# Nanobody mutations against a YlxR domain-containing protein

The target is a YlxR domain-containing protein from Microbacteriaceae.

Target sequence: MVPVRTCVACRERAARTELLRVVVHEDRLVVDDRAVLPGRGAWVHPTVHCLDRAVTRGFLLRALRVSGKPDISPLENRLKKLMDN

Starting nanobody (the binder), numbered sequentially: AVQLQASGGGFVQPGGSLRLSCAASGFTFSEYAMGWFRQAPGKEREFVSAIVGIFGFTYYADSVKGRFTISRDNSKNTVYLQMNSLRAEDTATYYCAATNNSPVRDAATYQYWGQGTQVTVSS

Predicted structure:
Amino acid sequence: MVPVRTCVACRERAARTELLRVVVHEDRLVVDDRAVLPGRGAWVHPTVHCLDRAVTRGFLLRALRVSGKPDISPLENRLKKLMDN
Amino acid sequence: AVQLQASGGGFVQPGGSLRLSCAASGFTFSEYAMGWFRQAPGKEREFVSAIVGIFGFTYYADSVKGRFTISRDNSKNTVYLQMNSLRAEDTATYYCAATNNSPVRDAATYQYWGQGTQVTVSS
Repeated sequence: MVPVRTCVACRERAARTELLRVVVHEDRLVVDDRAVLPGRGAWVHPTVHCLDRAVTRGFLLRALRVSGKPDISPLENRLKKLMDN
Repeated sequence: AVQLQASGGGFVQPGGSLRLSCAASGFTFSEYAMGWFRQAPGKEREFVSAIVGIFGFTYYADSVKGRFTISRDNSKNTVYLQMNSLRAEDTATYYCAATNNSPVRDAATYQYWGQGTQVTVSS
């Protein structure tokens, strides 16, 4: 059985292998490619549409229940490489 | 209806500059990547540059890095390509395109295309 998760941007269910897991780790937003980091995760499709909505409309931070301003640089760097490829 | 209207092409001498514009309508501009592609006669269409709404990521073909700058103005639903230090090999029809998917360097990713604007660089 393949685990299913809901994309925070489009709200559609997908196999978790089709989604990115984003976590807050040491006050930084990181992409958890292996899904091994502890804590609450937010899942999102690796597409321009879903990633833009998740970030710009606050769906990502809301799903992670973040009240502060974590460092977004690791997420930003990972997404830049992902969209290039 | 989606429309992409490219403009700003023309004739310019080597070393000169041009600024292309592409006005967009019919979709949520901020949620799309915008790209510029070019095609010279007898050649395949090639990637020039792209800009993604999220964080303002920019991408360039190696042949134009340092000479071309892509930018966007979400209040005007417009993407720009500033072309400096133009060379004869930059002569082509330049097309703007839009996608909400990735990868942004691949023309096949792009759903919407403009009509193109001609850039001619000659002595």

Every structure and binding outcome here comes from computation, not from measurement.

## CDR2 and CDR1 against the target helices

What does I54L in the binder's CDR2 do?

Prediction: It is expected to enhance affinity. Leucine keeps isoleucine's contacts with target L51, D52 and V55 but gives up M83, so the gain may reflect a better-fitting shape. This design becomes the parent, the best so far and the base for further mutations.

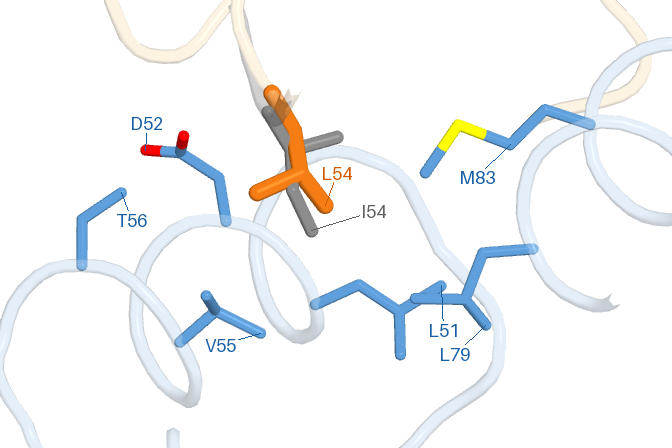
I54L (old side chain gray, new orange) with target L51, D52, V55 and M83 in blue. Here and below, any dashes link polar atoms that lie close in one sampled model; only those that persist from model to model count as bonds in the text.

What if F55Y adds a hydroxyl to the neighboring binder ring?

Prediction: The mutation is predicted to be deleterious. Phenylalanine lies against target V55, I72 and E76, whereas tyrosine loses I72. This largely hydrophobic patch probably disfavors a polar group, and the parent keeps F55.

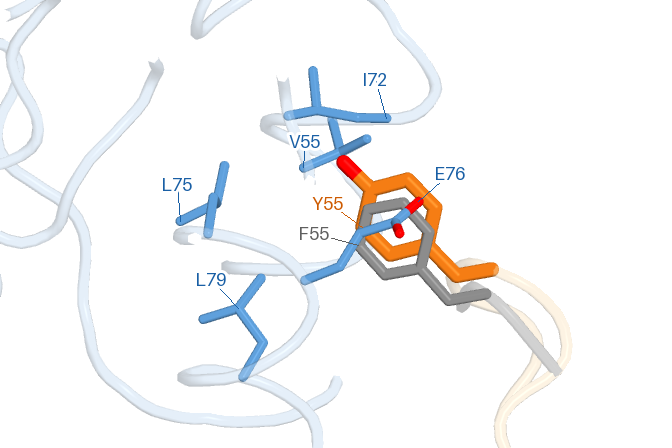
F55Y with target V55, I72 and E76.

How does E31W in CDR1 fare?

Prediction: It is expected to reduce affinity. Tryptophan rests on target H49 and R53 but forfeits glutamate's salt bridges to R53 and R57. Elsewhere, binder V52 and F57 lose target M83, and binder N100 loses its backbone hydrogen bond to H49. The bulky ring may shift the interface, and E31 stays.

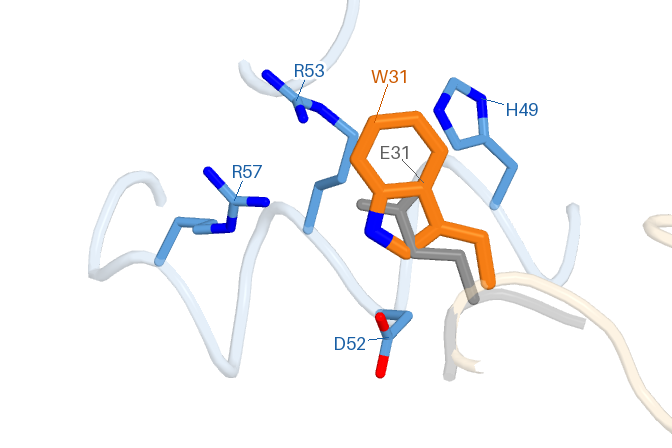
E31W with target H49, R53 and R57.

What follows from F57Y in CDR2?

Prediction: This change is predicted to be severely damaging. The parent's ring sits against target E76, L79, K80 and M83, but the tyrosine design cannot be placed reliably on the target. The site may lack room for a hydroxyl, and F57 is retained.

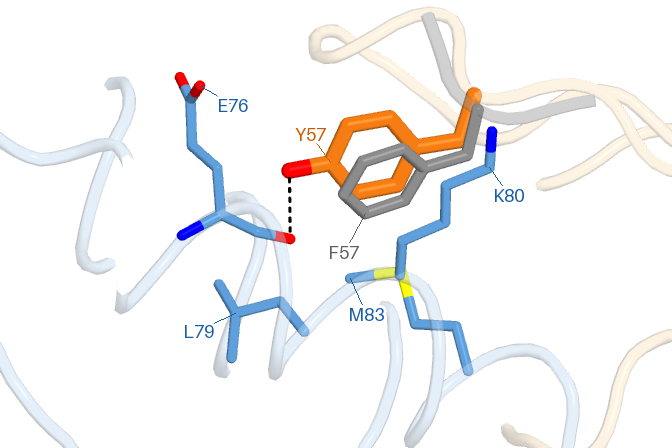
F57Y with target E76, L79, K80 and M83.

## The target's C-terminal end and nearby surface

What is the effect of P103R in CDR3?

Prediction: It is predicted to be beneficial and joins the parent. Both residues touch target N85, so the local contact does not explain the gain. Replacing rigid proline may let the binder resettle: its E31, Y59 and R105 gain packing with target H49, M83 and N85, respectively, although its N100 loses H49 and its S102 loses M83.

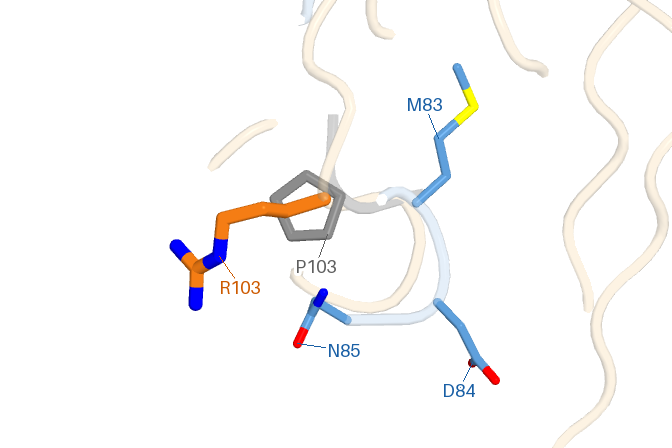
P103R with target M83, D84 and N85.

What happens when F57Q puts an amide in CDR2?

Prediction: Affinity is expected to fall sharply, so the parent stands. No dependable model of the complex emerges. Glutamine presumably cannot replace the ring's broad contact with target E76, L79, K80 and M83.

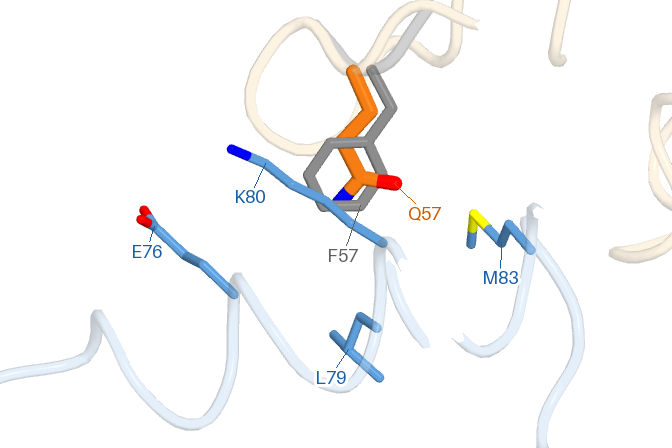
F57Q with target E76, L79, K80 and M83.

How does S102L in CDR3 compare with the parent?

Prediction: It is predicted to be advantageous and is carried forward. Serine hydrogen-bonds to the backbone of target P46, while leucine nestles among P46, T47, V48, L51 and M83. Covering this mostly nonpolar patch likely outweighs the lost bond. Binder N100 also gains hydrogen bonds to the backbone of target V48 and H49, though binder R105 loses its packing against D84.

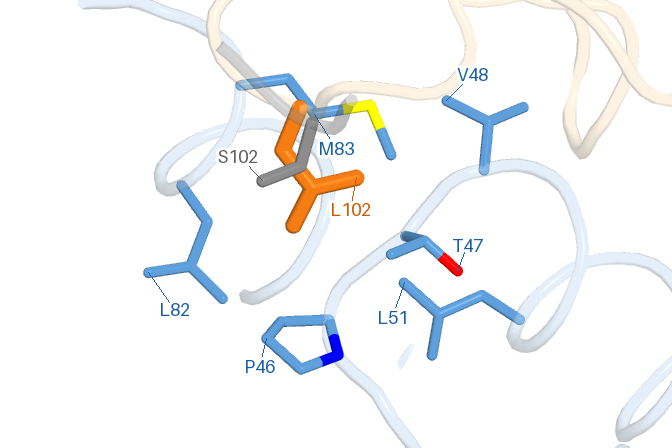
S102L with target P46, T47, V48, L51 and M83.

What about V104M, further along CDR3?

Prediction: This mutation is expected to enhance affinity and enters the parent. Valine only grazes target M83, whereas methionine lies against it and forms backbone hydrogen bonds with M83 and N85. Binder R105 also pairs with the backbone of target N85 and regains its packing against D84. An unbranched side chain may help the two backbones align.

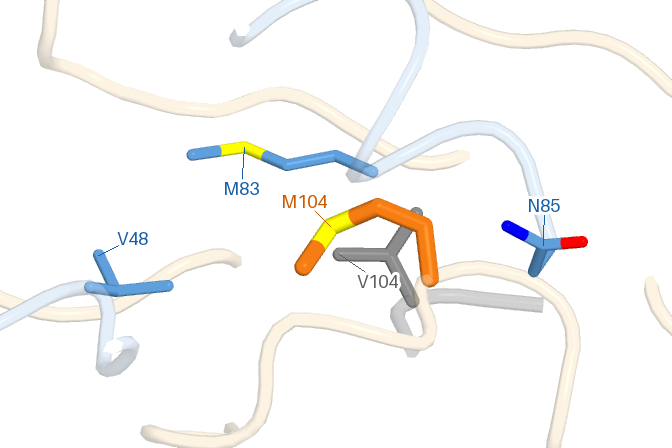
V104M with target V48, M83 and N85.

## The helix around target V55

What does F55N do in CDR2?

Prediction: It is predicted to be strongly deleterious and is dropped. Asparagine makes no lasting contact where phenylalanine meets target V55, I72 and E76. Despite new contacts from binder A33 and L54, binder F57 loses target M83 and binder M104 loses its backbone bonds. The ring appears to steady the wider interface.

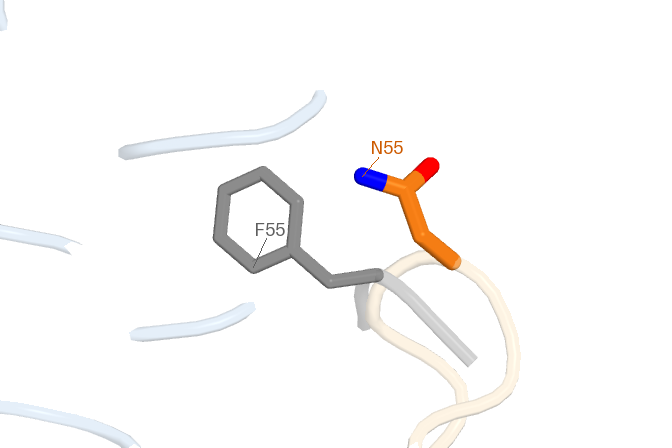
F55N with the old binder overlaid on the new pose and no target residue near enough to draw.

How does E31S in CDR1 fare?

Prediction: It is predicted to be neutral, and the parent keeps E31. Like glutamate in this parent, serine touches and hydrogen-bonds to target H49, but it lacks the salt bridges to R53 and R57. Those bridges seem dispensable, which points to bulk as tryptophan's problem.

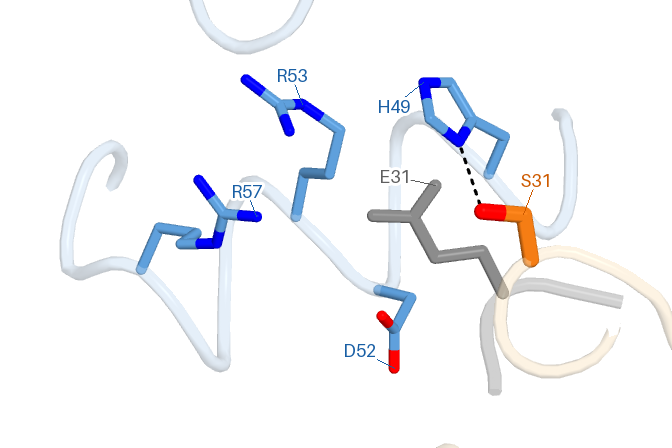
E31S with target H49, R53 and R57.

## CDR3 contacts and the target's last helix

What if R103S removes a charge from CDR3?

Prediction: The change is predicted to be tolerated, with no clear gain, so R103 stays. Arginine rests on target N85, while serine only brushes M83 and N85. The benefit of P103R may therefore owe more to removing proline than to adding arginine.

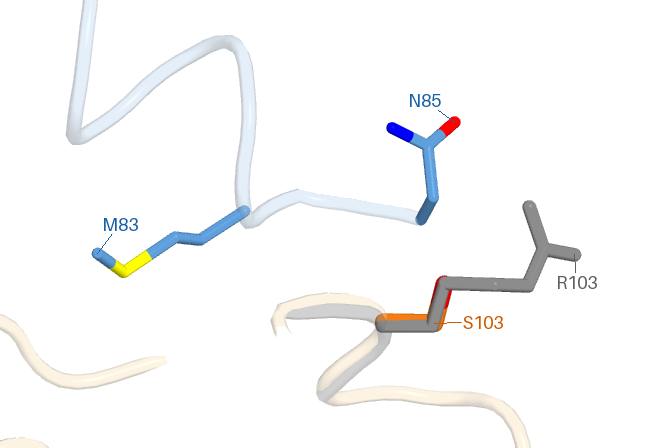
R103S with target M83 and N85.

What does N100H do in the same loop?

Prediction: It is expected to reduce affinity and is set aside. The backbone bond to target V48 survives, but asparagine's side-chain hydrogen bonds to the backbone of V48 and H49 are gone. Histidine's ring probably cannot reproduce the amide's geometry.

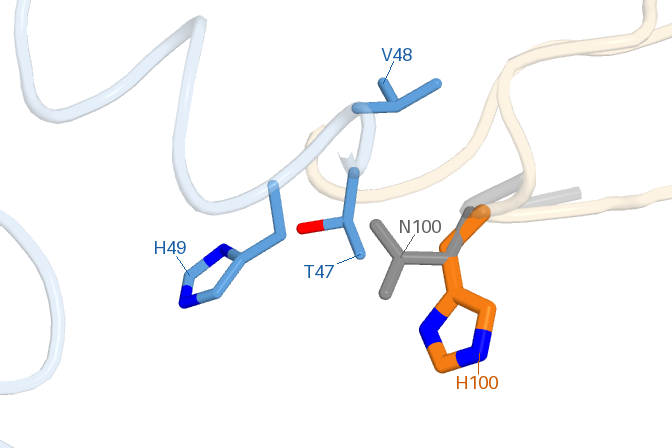
N100H with target T47, V48 and H49.

How does an aliphatic side chain, F57L, behave in CDR2?

Prediction: It is predicted to be damaging, and F57 stays. Leucine keeps target K80 but loses E76, L79 and M83, and binder M104 and R105 lose their backbone bonds to the target. Hydrophobicity alone seems insufficient here.

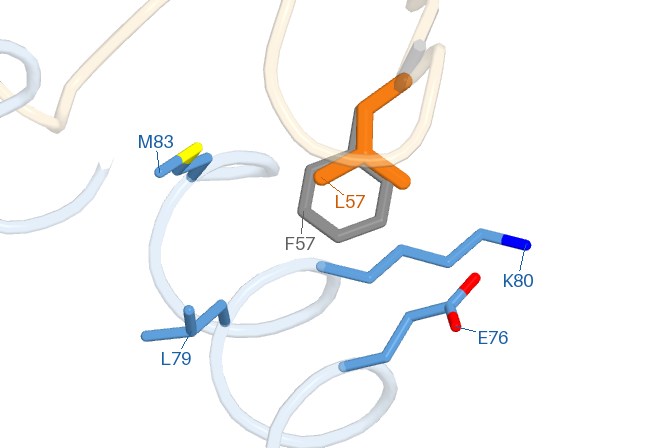
F57L with target E76, L79, K80 and M83.

What follows when R105E reverses a CDR3 charge?

Prediction: The reversal is expected to reduce affinity greatly and is not kept. Arginine forms a salt bridge with target D84 and a backbone bond with N85, while the glutamate design has no trustworthy modelled placement. Repulsion from D84 is a plausible cause.

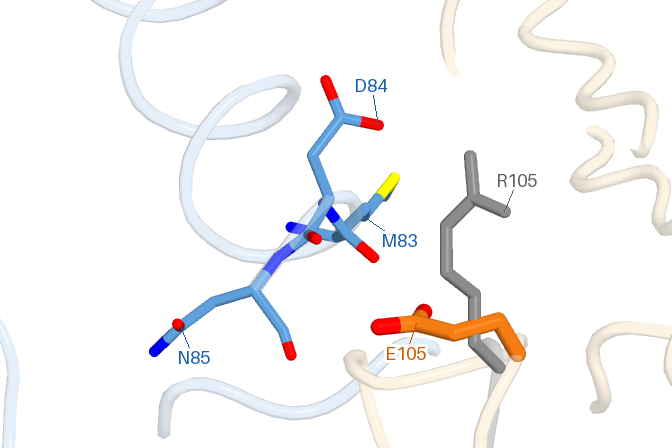
R105E with target M83, D84 and N85.

What does a flexible side chain, F57M, do in CDR2?

Prediction: It is predicted to be deleterious, leaving the parent unchanged. Methionine reaches target L79 and K80 but misses E76 and M83, and binder M104 and R105 lose their backbone bonds to target N85. A flat ring may fill this site better than a chain can.

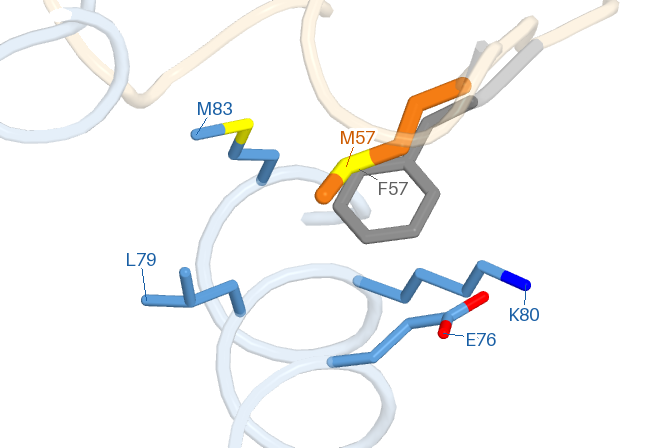
F57M with target E76, L79, K80 and M83.

## Charged residues on the target helices

What is the effect of S30K in CDR1?

Prediction: It is predicted to be neutral and is not adopted. Serine hardly reaches target D52, whereas lysine forms a salt bridge with it. Lysine also approaches the positive target R57, so attraction and repulsion may cancel.

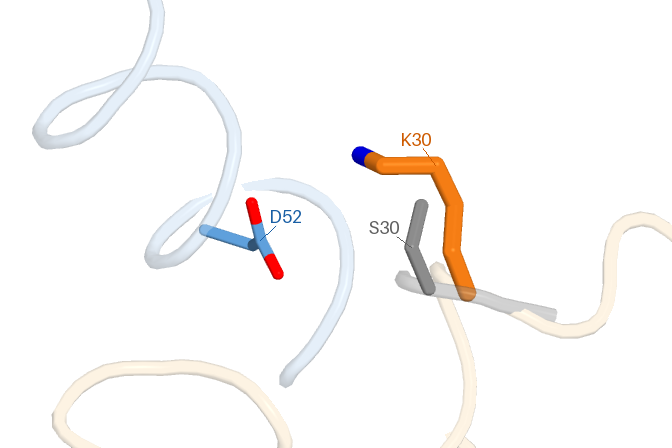
S30K with target D52.

How does F57E in CDR2 compare with the parent?

Prediction: It is expected to reduce affinity, so F57 remains. Glutamate forms a salt bridge with target K80 but loses E76, L79 and M83. Nearby CDR2 contacts rearrange, and binder Y59 loses its hydrogen bond to the K80 backbone. The bridge may explain why the penalty is milder than for glutamine, though the parents differ.

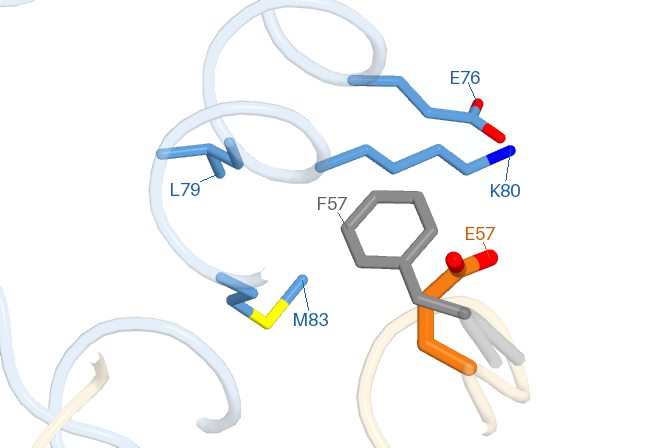
F57E with target E76, L79, K80 and M83.

## The whole interface

The best design carries I54L/S102L/P103R/V104M. It is predicted to bind far better than the starting nanobody, with a confidently modelled interface.

Final sequence: AVQLQASGGGFVQPGGSLRLSCAASGFTFSEYAMGWFRQAPGKEREFVSAIVGLFGFTYYADSVKGRFTISRDNSKNTVYLQMNSLRAEDTATYYCAATNNLRMRDAATYQYWGQGTQVTVSS

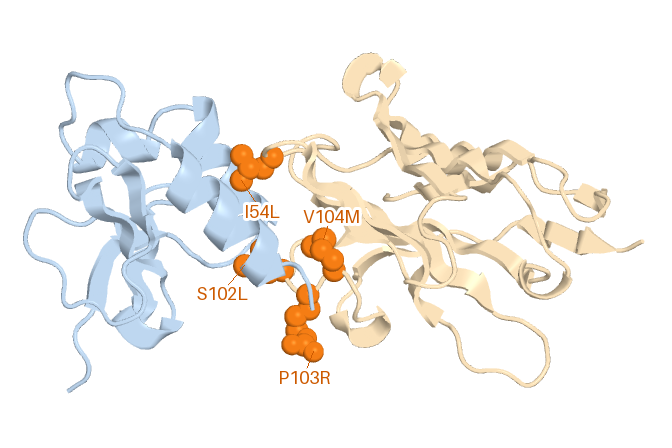
The final complex, with the target pale blue, the binder pale orange and the I54L/S102L/P103R/V104M side chains as orange spheres.

In the binder's CDR2, the predictions favor closely fitting hydrophobic side chains against the target helices: leucine at 54 and phenylalanine at 55 and 57. In CDR3, they favor asparagine at 100 to bond with the target backbone, leucine at 102 to cover the patch around target V48, methionine at 104 to support backbone pairing, and arginine at 105 opposite target D84.

Charge seems to matter less at binder positions 30, 31 and 103, and a salt bridge does not guarantee a predicted gain. The models argue against tryptophan at 31, histidine at 100, proline at 103, a negative charge at 105, and every tested replacement for binder F55 or F57, even tyrosine.